# Designing an antibody against Mu-like prophage protein gp16

The target is Mu-like prophage protein gp16 from Enterobacterales: MRRNLIRLVHTGKTRLGWDDETYRDVLARQTGKRSAGDCSDTELEKMVLYMRTQGFAPSSHGRRPRVATRASGDVGQD

The starting antibody Fv (chains numbered sequentially, heavy prefixed H:, light L:, target residues unprefixed): VH: QVHLQQSGAELLRPGTSVKMSCKASGYLGDFDLLGWTKQRPGHGLEWIGDIILITDKVNYNEKFKGKATLTADKSSSTAYMQFSSLTSEDSAIYYCARGSLLLSDGDDGDYWGQGTSVTVSS VL: DIILTQDELSNPVTSGESVSISCRSSKSIKDEDGDYQLNWFLQRPGQSPQLLIYLASDRASGVSDRFSGSGSGTDFTLEISRVKAEDVGVYYCQQDDDLPLTFGGGTKLEIK

Backbone model:
């Protein structure tokens, strides 16, 4: 369950080809945490969903993480 | 629940090509990975690569670049692996396996096909 | 590439006893969050591999609590308590810390 989400976040990182610095910067922006072990289940789910938007754009374009998210989505968590 | 059905055994001659399939029945999410693994007696298990079905993004083991080509047909929930320029060292059982990037409650298992036996002989 | 080394079991195991299977990595497989990206699989005779353990110590869904994983850094262990006939097969460790994914050479479990 939670541990499976941690595994999925790591799978996303490796398949997106992110280095550690990029991974931590994105994780902090999406969740407020710098380690997946400090994230709640909801924060991990948000991270996985974000990674899907980054890894699944058309393959013909160079990729780098998007730092901005929709503000309304983030505000609605609580 | 996912079931992976692989294509049947192949007996082939050196220098030819083979294309094997892995068809999913049941739910297969847009972001699922389908990975391919080679099992040859005396050589254990080797990861060949994986493909994300919705984008056709592939990660290859460098050893198999140029040898293996991974593709997918999302509409039929089928992944394919093609091997070219076959040699006797390509004789093995090839497994497909589902890994998932989907958020799903309680679904943390891998699902493996039954394997496709490839025999290359002159 | 990360090389995983598994020791052979010297003798068949008596049904009902416990067995430990080792896996040693050529370098640390601790990921950026402090988790060990090591999986254990069982391949029973004539069957496909089955995931038993992920993240070194977490059992996959439906896997018996007779299986437990432990370890850190480069040294990992799969422990099987109360070994049954259905546990016969080859056990593989596999790392998912870095591409390419790699497997250990396998450890065969036999029951006398």
């Amino acid at each position: 369950m939670r541990r499976n989400l941690i595994r999925l976040v790591h799978t996303g990182k490796t398949r997106l080809g992110w280095d550690d610095e990029t991974y931590r910067d994105v994780l902090a922006r999406q969740t407020g945490k710098r380690s997946a072990g400090d994230c709640s289940d909801t924060e991990l789910e948000k991270m996985v969903l974000y990674m899907r938007t980054q890894g699944f754009a058309p393959s013909s374009h160079g990729r780098r993480p998007r730092v901005a998210t929709r503000a309304s989505g983030d505000v609605g968590q609580d | 629940q996912v079931h992976l059905q692989q294509s049947g055994a192949e007996l082939l001659r050196p220098g030819t090509s083979v294309k094997m399939s892995c068809k999913a029945s049941g739910y297969l999410g847009d972001f699922d990975l389908l990975g391919w693994t080679k099992q040859r007696p005396g050589h254990g298990l080797e990861w060949i690569g994986d493909i994300i079905l919705i984008t056709d993004k592939v990660n290859y083991n460098e050893k198999f670049k140029g040898k293996a080509t991974l593709t997918a047909d999302k509409s039929s929930s089928t992944a394919y692996m093609q091997f070219s320029s076959l040699t006797s060292e390509d004789s093995a059982i090839y497994y497909c396996a589902r890994g998932s990037l989907l958020l799903s409650d309680g679904d943390d298992g891998d699902y493996w096909g039954q394997g496709t036996s490839v025999t290359v002989s002159s | 590439d990360i090389i995983l080394t598994q020791d052979e079991l010297s003798n068949p195991v008596t049904s009902g006893e416990s067995v430990s299977i080792s896996c040693r990595s050529s370098k640390s497989i601790k990921d950026e969050d402090g988790d060990y990206q090591l999986n254990w699989f069982l391949q029973r005779p004539g069957q496909s591999p089955q995931l038993l353990i992920y993240l070194a110590s977490d059992r996959a869904s439906g896997v018996s609590d007779r299986f437990s994983g432990s370890g850190s850094g480069t040294d990992f262990t799969l422990e099987i308590s109360r070994v049954k006939a259905e546990d016969v097969g080859v056990y593989y460790c596999q790392q998912d810390d870095d591409l390419p994914l790699t497997f250990g050479g396998g450890t065969k479990l036999e029951i006398k």

Every structure and binding effect here comes from computer prediction, not laboratory measurement.

## Design 1

Q: H:Asp50 forms a salt bridge with the target's Arg15, and H:Asp107 grazes Asn4. What does H:p.Asp50Gln + H:p.Asp107Gln do to the strength of the complex?

A: It is predicted to weaken it greatly, leaving no reliable binding pose. Glutamine cannot balance arginine's charge, so the lost bridge is a likely cause. The starting design remains the current lead.

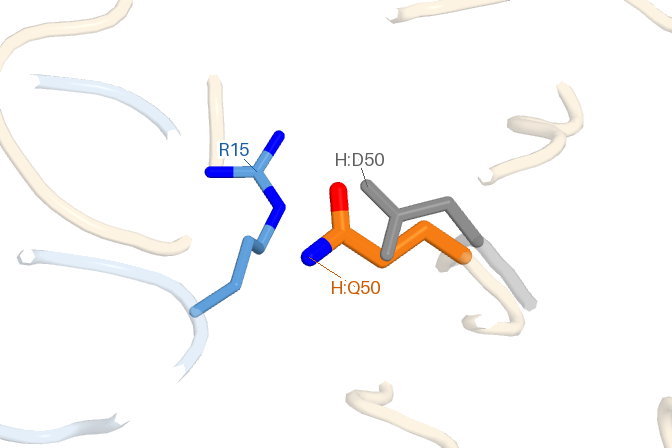
H:p.Asp50Gln overlaid on the earlier pose near Arg15, with the old side chain gray, the new one orange and target residues blue. Each close-up shows one of several predicted models, with close polar atoms joined by dashes; the discussion ignores those that don't recur across predictions.

## Design 2

Q: L:Leu55 rests against Arg3 and Arg7, while L:Leu99 brushes Thr14 and Arg15. Which way does binding move with L:p.Leu55Ser + L:p.Leu99Asp?

A: Sharply downward, in the prediction. The antibody cannot be placed with confidence. Serine may be too small to cover the arginines' hydrocarbon stems, though the new aspartate could also contribute.

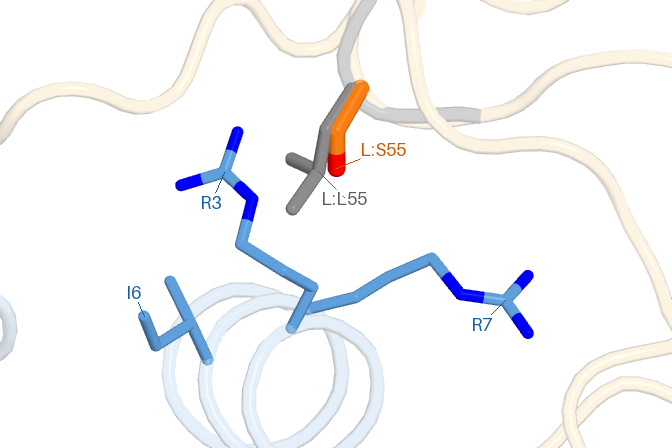
L:p.Leu55Ser overlaid on the earlier pose, near Arg3, Ile6 and Arg7.

## Design 3

Q: H:Asp108 touches Asn4 and has a backbone hydrogen bond with Arg7. L:Asp33 hydrogen-bonds to Tyr23 and the Ala36 backbone, and pairs with Arg24. Should I worry about H:p.Asp108Leu + L:p.Asp33Val?

A: Yes, binding is predicted to worsen. The pose becomes uncertain, plausibly because valine's side chain can make none of L:Asp33's polar bonds.

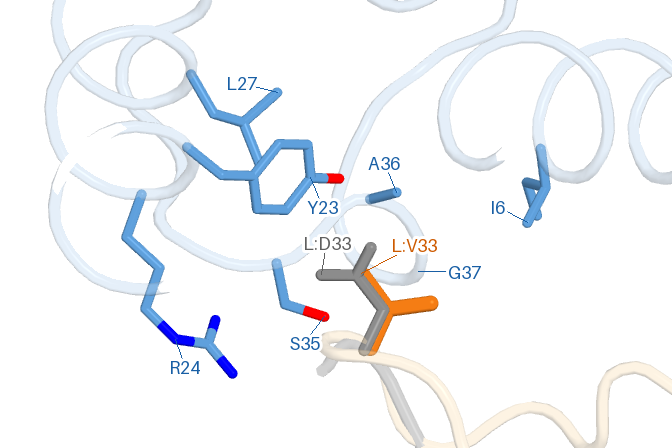
L:p.Asp33Val overlaid on the earlier pose, near Tyr23, Arg24, Ser35 and Ala36.

## Design 4

Q: H:Leu103 lies against Val48 and Leu49, and L:Asp33 nestles among Tyr23, Ser35 and Ala36. What does H:p.Leu103Met + L:p.Asp33Phe do to the complex?

A: Modelled binding weakens greatly, and no dependable pose emerges. Methionine is a mild substitute for leucine, so suspicion falls on again putting a hydrophobic group in L:Asp33's polar site.

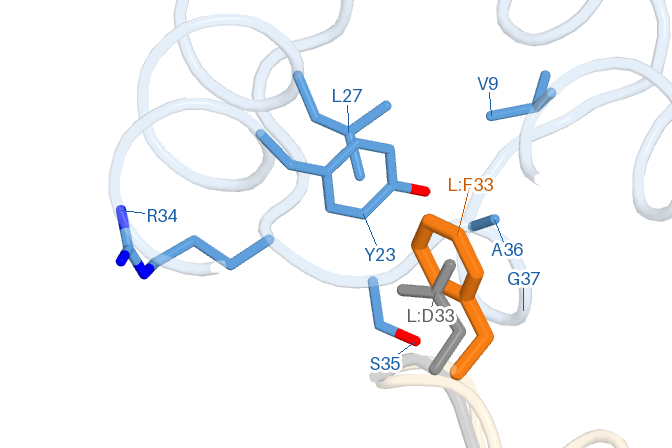
L:p.Asp33Phe overlaid on the earlier pose, near Tyr23, Ser35 and Ala36.

## Design 5

Q: In the heavy chain's second binding loop, H:Thr55 leans on Phe56 and H:Asn59 grazes Arg15. Which direction does binding take with H:p.Thr55Asp + H:p.Asn59His?

A: Downward: predicted binding deteriorates. There is no trustworthy pose to inspect, but pressing a charge against Phe56's ring may cost aspartate its surrounding water for little return.

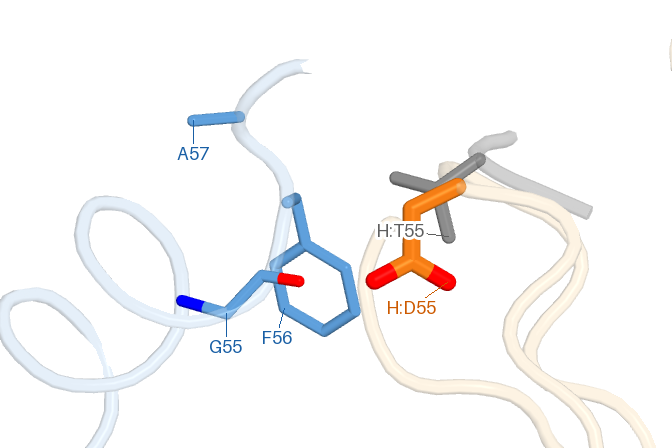
H:p.Thr55Asp overlaid on the earlier pose, near Gly55, Phe56 and Ala57.

## Design 6

Q: H:Asp110 forms a salt bridge with Arg7, and L:Asp31 touches His10. Might H:p.Asp110Gln + L:p.Asp31Ser wreck binding?

A: No, predicted binding stays about the same. Serine still touches His10, while the Arg7 bridge and H:Asp108's packing against Asn4 disappear, suggesting both are dispensable. The current lead stands.

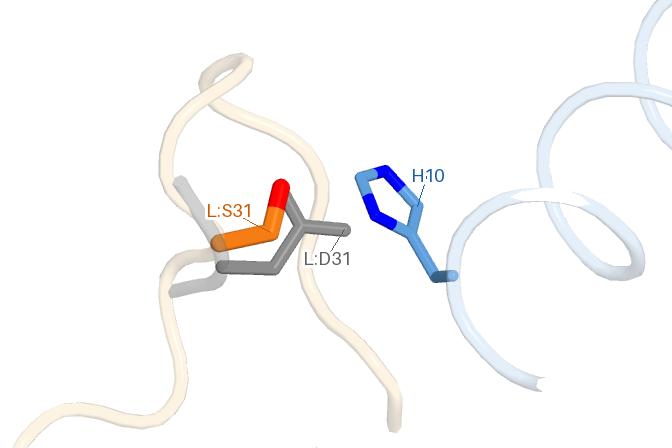
L:p.Asp31Ser beside His10.

## Design 7

Q: H:Asp50 and L:Asp58 form salt bridges with Arg15 and Arg3, respectively. How does H:p.Asp50Gln + L:p.Asp58Gln affect the complex's strength?

A: It is predicted to fall steeply, with the pose unresolved. Both designs that neutralize H:Asp50 fare badly, which points toward its Arg15 bridge, although neither tests that change alone.

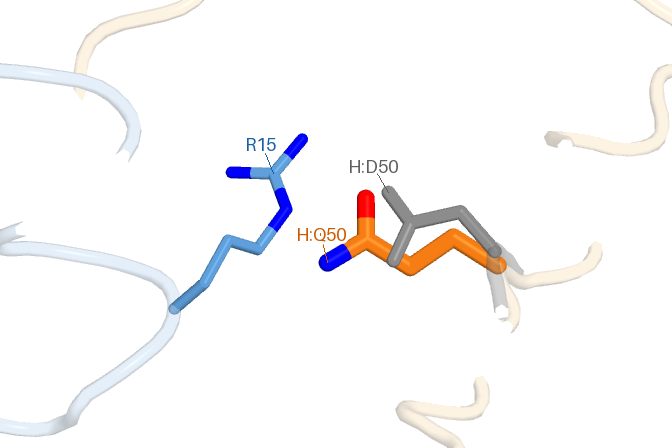
H:p.Asp50Gln overlaid on the earlier pose, near Arg15.

## Design 8

Q: In each chain's third loop, H:Leu103 meets Val48 and Leu49, and L:Asp97 bonds to His10 through its backbone. Which way does binding go with H:p.Leu103Pro + L:p.Asp97Leu?

A: Upward: predicted binding improves, and this becomes the current lead. Proline keeps both hydrophobic neighbors and adds Glu45, while L:Leu97 preserves the backbone bond. Proline may stiffen the loop helpfully, but either change could be responsible.

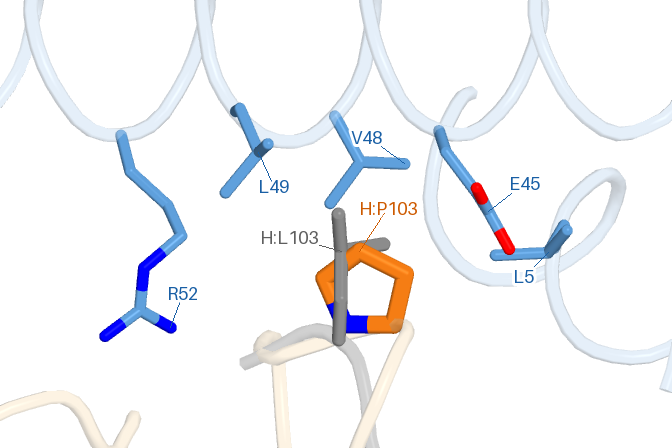
H:p.Leu103Pro near Glu45, Val48 and Leu49.

## Design 9

Q: H:Leu101 now only skims Leu8, Val48 and Arg52. L:Glu32 pairs with Lys13 but sits near the negative Asp20. Should I be concerned about H:p.Leu101Pro + L:p.Glu32Ile?

A: No, binding is expected to improve, and both changes join the current lead. Isoleucine fits against Asp20, Tyr23 and Arg24, keeping a backbone bond to Arg24. Relief from charge repulsion may outweigh the lost salt bridge.

H:Pro101 only grazes Asn4 and Leu8, but its loop neighbors gain contacts with Arg7, Val48 and Met1. Meanwhile, H:Thr55 lets go of Gly55 and Phe56, and H:Lys57 loses a bond to Arg15.

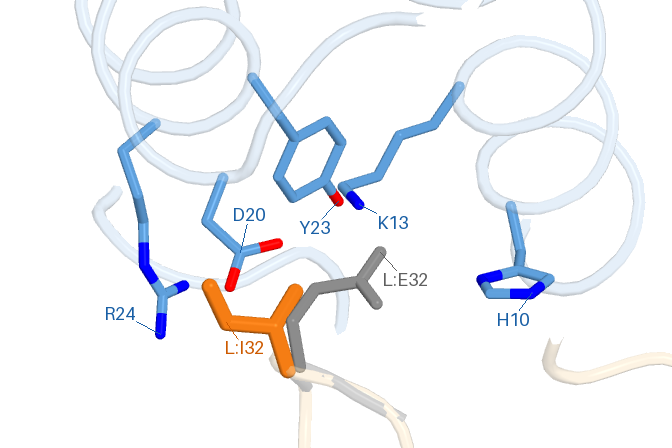
L:p.Glu32Ile near Lys13, Asp20, Tyr23 and Arg24.

## Design 10

Q: H:Asp110 pairs with Arg7, and L:Ile32 lies against Asp20, Tyr23 and Arg24. What does H:p.Asp110Leu + L:p.Ile32Glu do to the complex?

A: Computed binding weakens greatly, with no convincing pose. Design 6 tolerates losing the Arg7 bridge, so glutamate's return beside Asp20 is a plausible culprit, though leucine may carry its own cost.

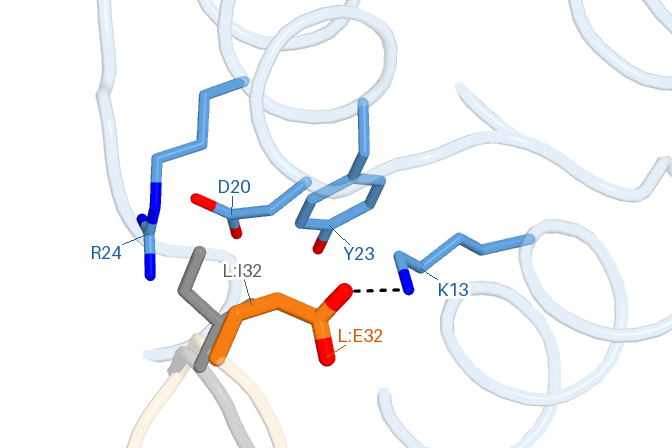
L:p.Ile32Glu near Lys13, Asp20, Tyr23 and Arg24.

## Design 11

Q: H:Lys57 touches Leu16, and L:Ile32 covers the patch around Tyr23. Where does H:p.Lys57Leu + L:p.Ile32Glu send binding?

A: Far downward, by prediction. Leucine scarcely reaches Arg15. Glutamate regains the Lys13 bridge and hydrogen-bonds to His10, but again sits near Asp20. Those bonds may not repay the repulsion, although the heavy-chain change could share the blame.

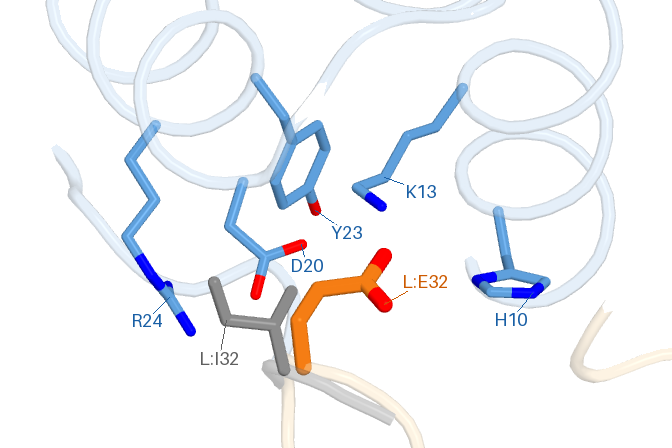
L:p.Ile32Glu near His10, Lys13, Asp20 and Tyr23.

## Design 12

Q: H:Leu33 rests on Arg15, and H:Asp108 on Asn4. Is H:p.Leu33Glu + H:p.Asp108Tyr cause for worry?

A: Yes, binding is predicted to be much worse, and the pose is unclear. An acid near arginine sounds attractive, but Arg15 already has H:Asp50 and may benefit more from leucine's packing. Tyrosine's bulk could also interfere.

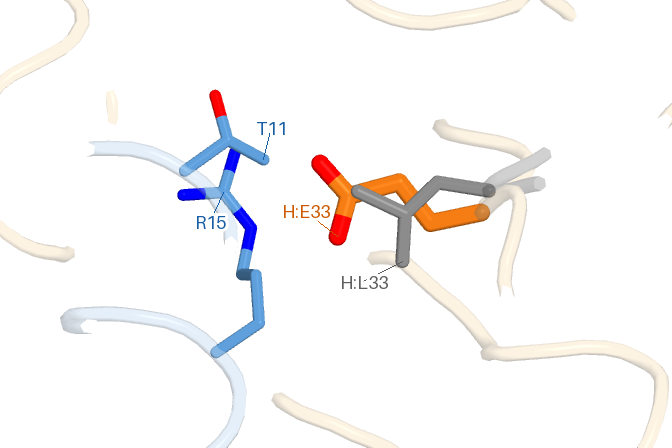
H:p.Leu33Glu overlaid on the earlier pose, near Thr11 and Arg15.

## Design 13

Q: H:Phe31 lies against Arg52, and L:Asp58 forms a salt bridge with Arg3. What does H:p.Phe31Tyr + L:p.Asp58Ser do to binding strength?

A: Nothing notable is predicted, so the current lead stays. Tyrosine keeps the Arg52 contact and serine hydrogen-bonds to Arg3, apparently adequate substitutes. That adds to the suspicion that losing H:Asp50 drives design 7's decline.

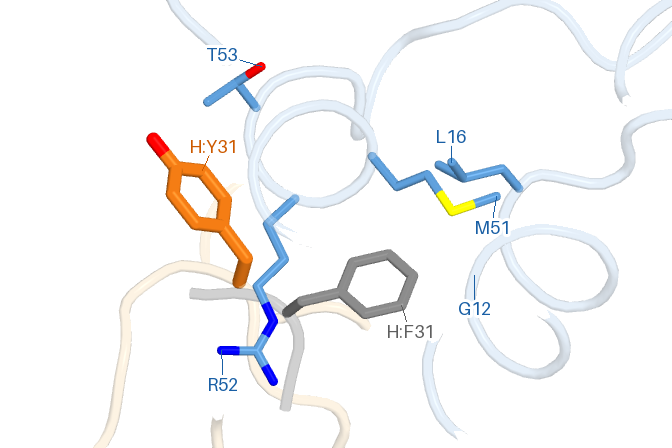
H:p.Phe31Tyr near Gly12, Met51 and Arg52.

## Design 14

Q: H:Leu33 and H:Lys57 touch Arg15 and Leu16, respectively. Which way does binding shift with H:p.Leu33Tyr + H:p.Lys57Glu?

A: Steeply downward, in the prediction. The antibody adopts a different pose, with tyrosine against Arg3 and Arg7 and glutamate paired with Arg2. These new contacts probably signal that the original fit is disrupted.

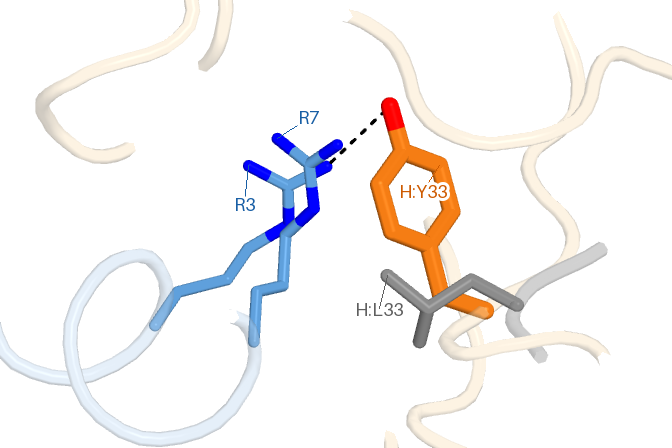
H:p.Leu33Tyr near Arg3 and Arg7, with the old binder overlaid on the new pose.

## Design 15

Q: H:Gly106 has no lasting target contact, and L:Gln37 touches His10. Could H:p.Gly106Asp + L:p.Gln37Tyr spoil binding?

A: No, it is predicted to enhance it, and this becomes the current lead. Tyrosine lies against His10, perhaps offering its ring a broader surface. H:Asp106 makes no consistent contact but could influence loop shape.

Elsewhere, H:Pro101 settles against Asn4 and Arg7, and H:Thr55 regains Phe56. Arg7's bonds with H:Ser100 and H:Asp110 disappear, as does H:Leu102's contact with Val48.

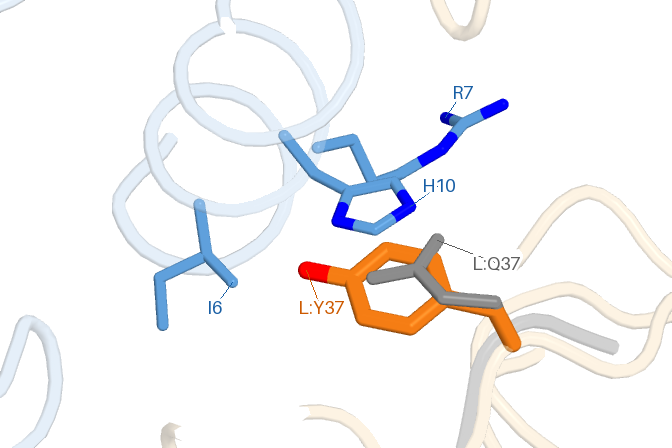
L:p.Gln37Tyr near Ile6, Arg7 and His10.

## Design 16

Q: H:Asn59 brushes Arg15, and L:Asp35 forms a salt bridge with Arg3. What does H:p.Asn59Leu + L:p.Asp35Ser do to the complex?

A: It is predicted to weaken it greatly, leaving no credible pose. The lost bridge may matter, but both designs replacing H:Asn59 decline, so the cause remains open.

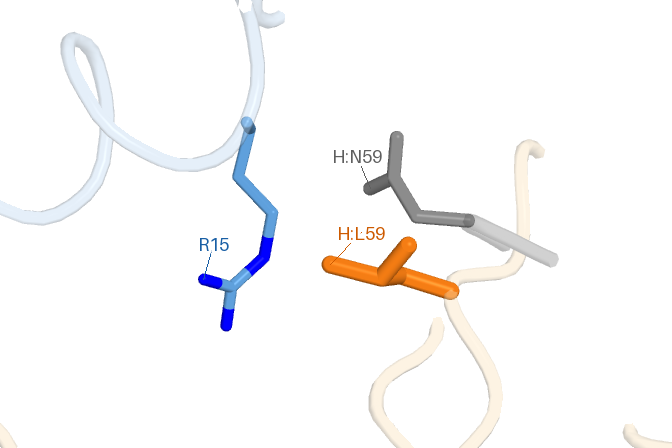
H:p.Asn59Leu beside Arg15.

## Design 17

Q: H:Asp30 forms a salt bridge with Arg52, and L:Leu97's backbone bonds to His10. Which direction does binding take with H:p.Asp30Gln + L:p.Leu97Gly?

A: Downward: modelled binding deteriorates greatly. Glutamine loses hold of the target, glycine merely skims His10 and Thr14, and H:Phe31 and H:Pro101 lose some packing. Lost charge pairing and a floppier loop could both contribute, despite H:Asp110 regaining Arg7.

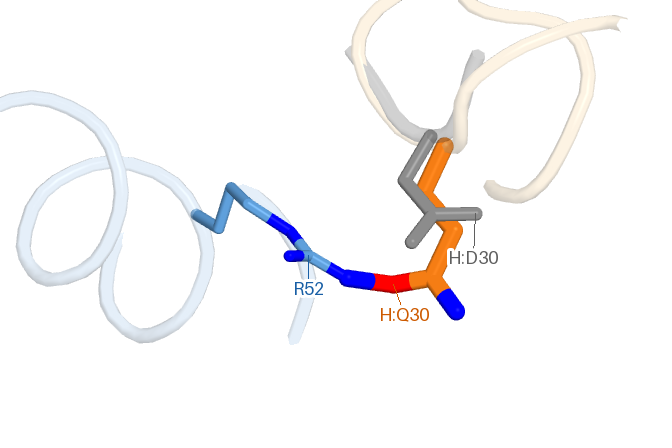
H:p.Asp30Gln beside Arg52.

## The resulting antibody

Design 15 is the best overall, with far better predicted binding than the start. It carries H:p.Leu101Pro + H:p.Leu103Pro + H:p.Gly106Asp + L:p.Glu32Ile + L:p.Gln37Tyr + L:p.Asp97Leu.

Its sequence: VH: QVHLQQSGAELLRPGTSVKMSCKASGYLGDFDLLGWTKQRPGHGLEWIGDIILITDKVNYNEKFKGKATLTADKSSSTAYMQFSSLTSEDSAIYYCARGSPLPSDDDDGDYWGQGTSVTVSS VL: DIILTQDELSNPVTSGESVSISCRSSKSIKDIDGDYYLNWFLQRPGQSPQLLIYLASDRASGVSDRFSGSGSGTDFTLEISRVKAEDVGVYYCQQDLDLPLTFGGGTKLEIK

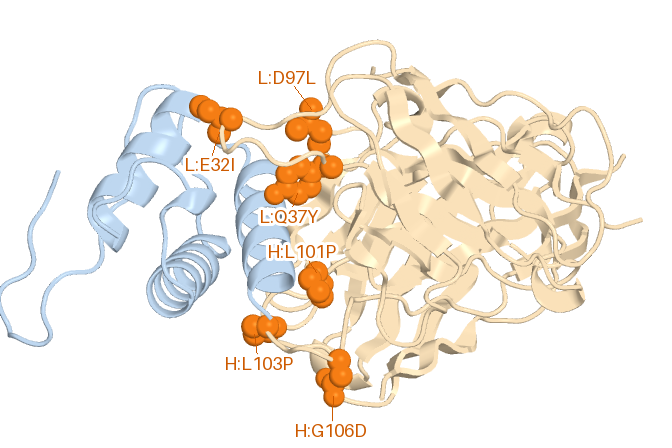
The whole final complex, with the target pale blue, the binder pale orange and side chains that differ from the start as orange spheres.

## What gp16 wants from a binder

Because the changes come in pairs, preferences at single positions are inferences. The predictions favor acids facing the target's arginines: H:Asp50 at Arg15 most clearly, and possibly H:Asp30 at Arg52 and L:Asp35 at Arg3. The bridges from H:Asp110 and L:Asp58 look optional. Small, polar L:Asp33 suits the site formed by Tyr23, Ser35 and Ala36.

For packing, they favor hydrophobic L:Ile32 near Tyr23, H:Leu33 at Arg15, and L:Leu55 across Arg3 and Arg7. Aromatic rings fit at H:Phe31 against Arg52 and L:Tyr37 against His10, which also takes a backbone bond from L:Leu97. Rigid H:Pro101 and H:Pro103 suit the helix spanning Asn4 to Leu8.

The predictions argue against acids beside Asp20 or Phe56, hydrophobic replacements for L:Asp33 or H:Asp108, neutralizing H:Asp50, and swapping H:Leu33 for an acidic or bulky aromatic residue.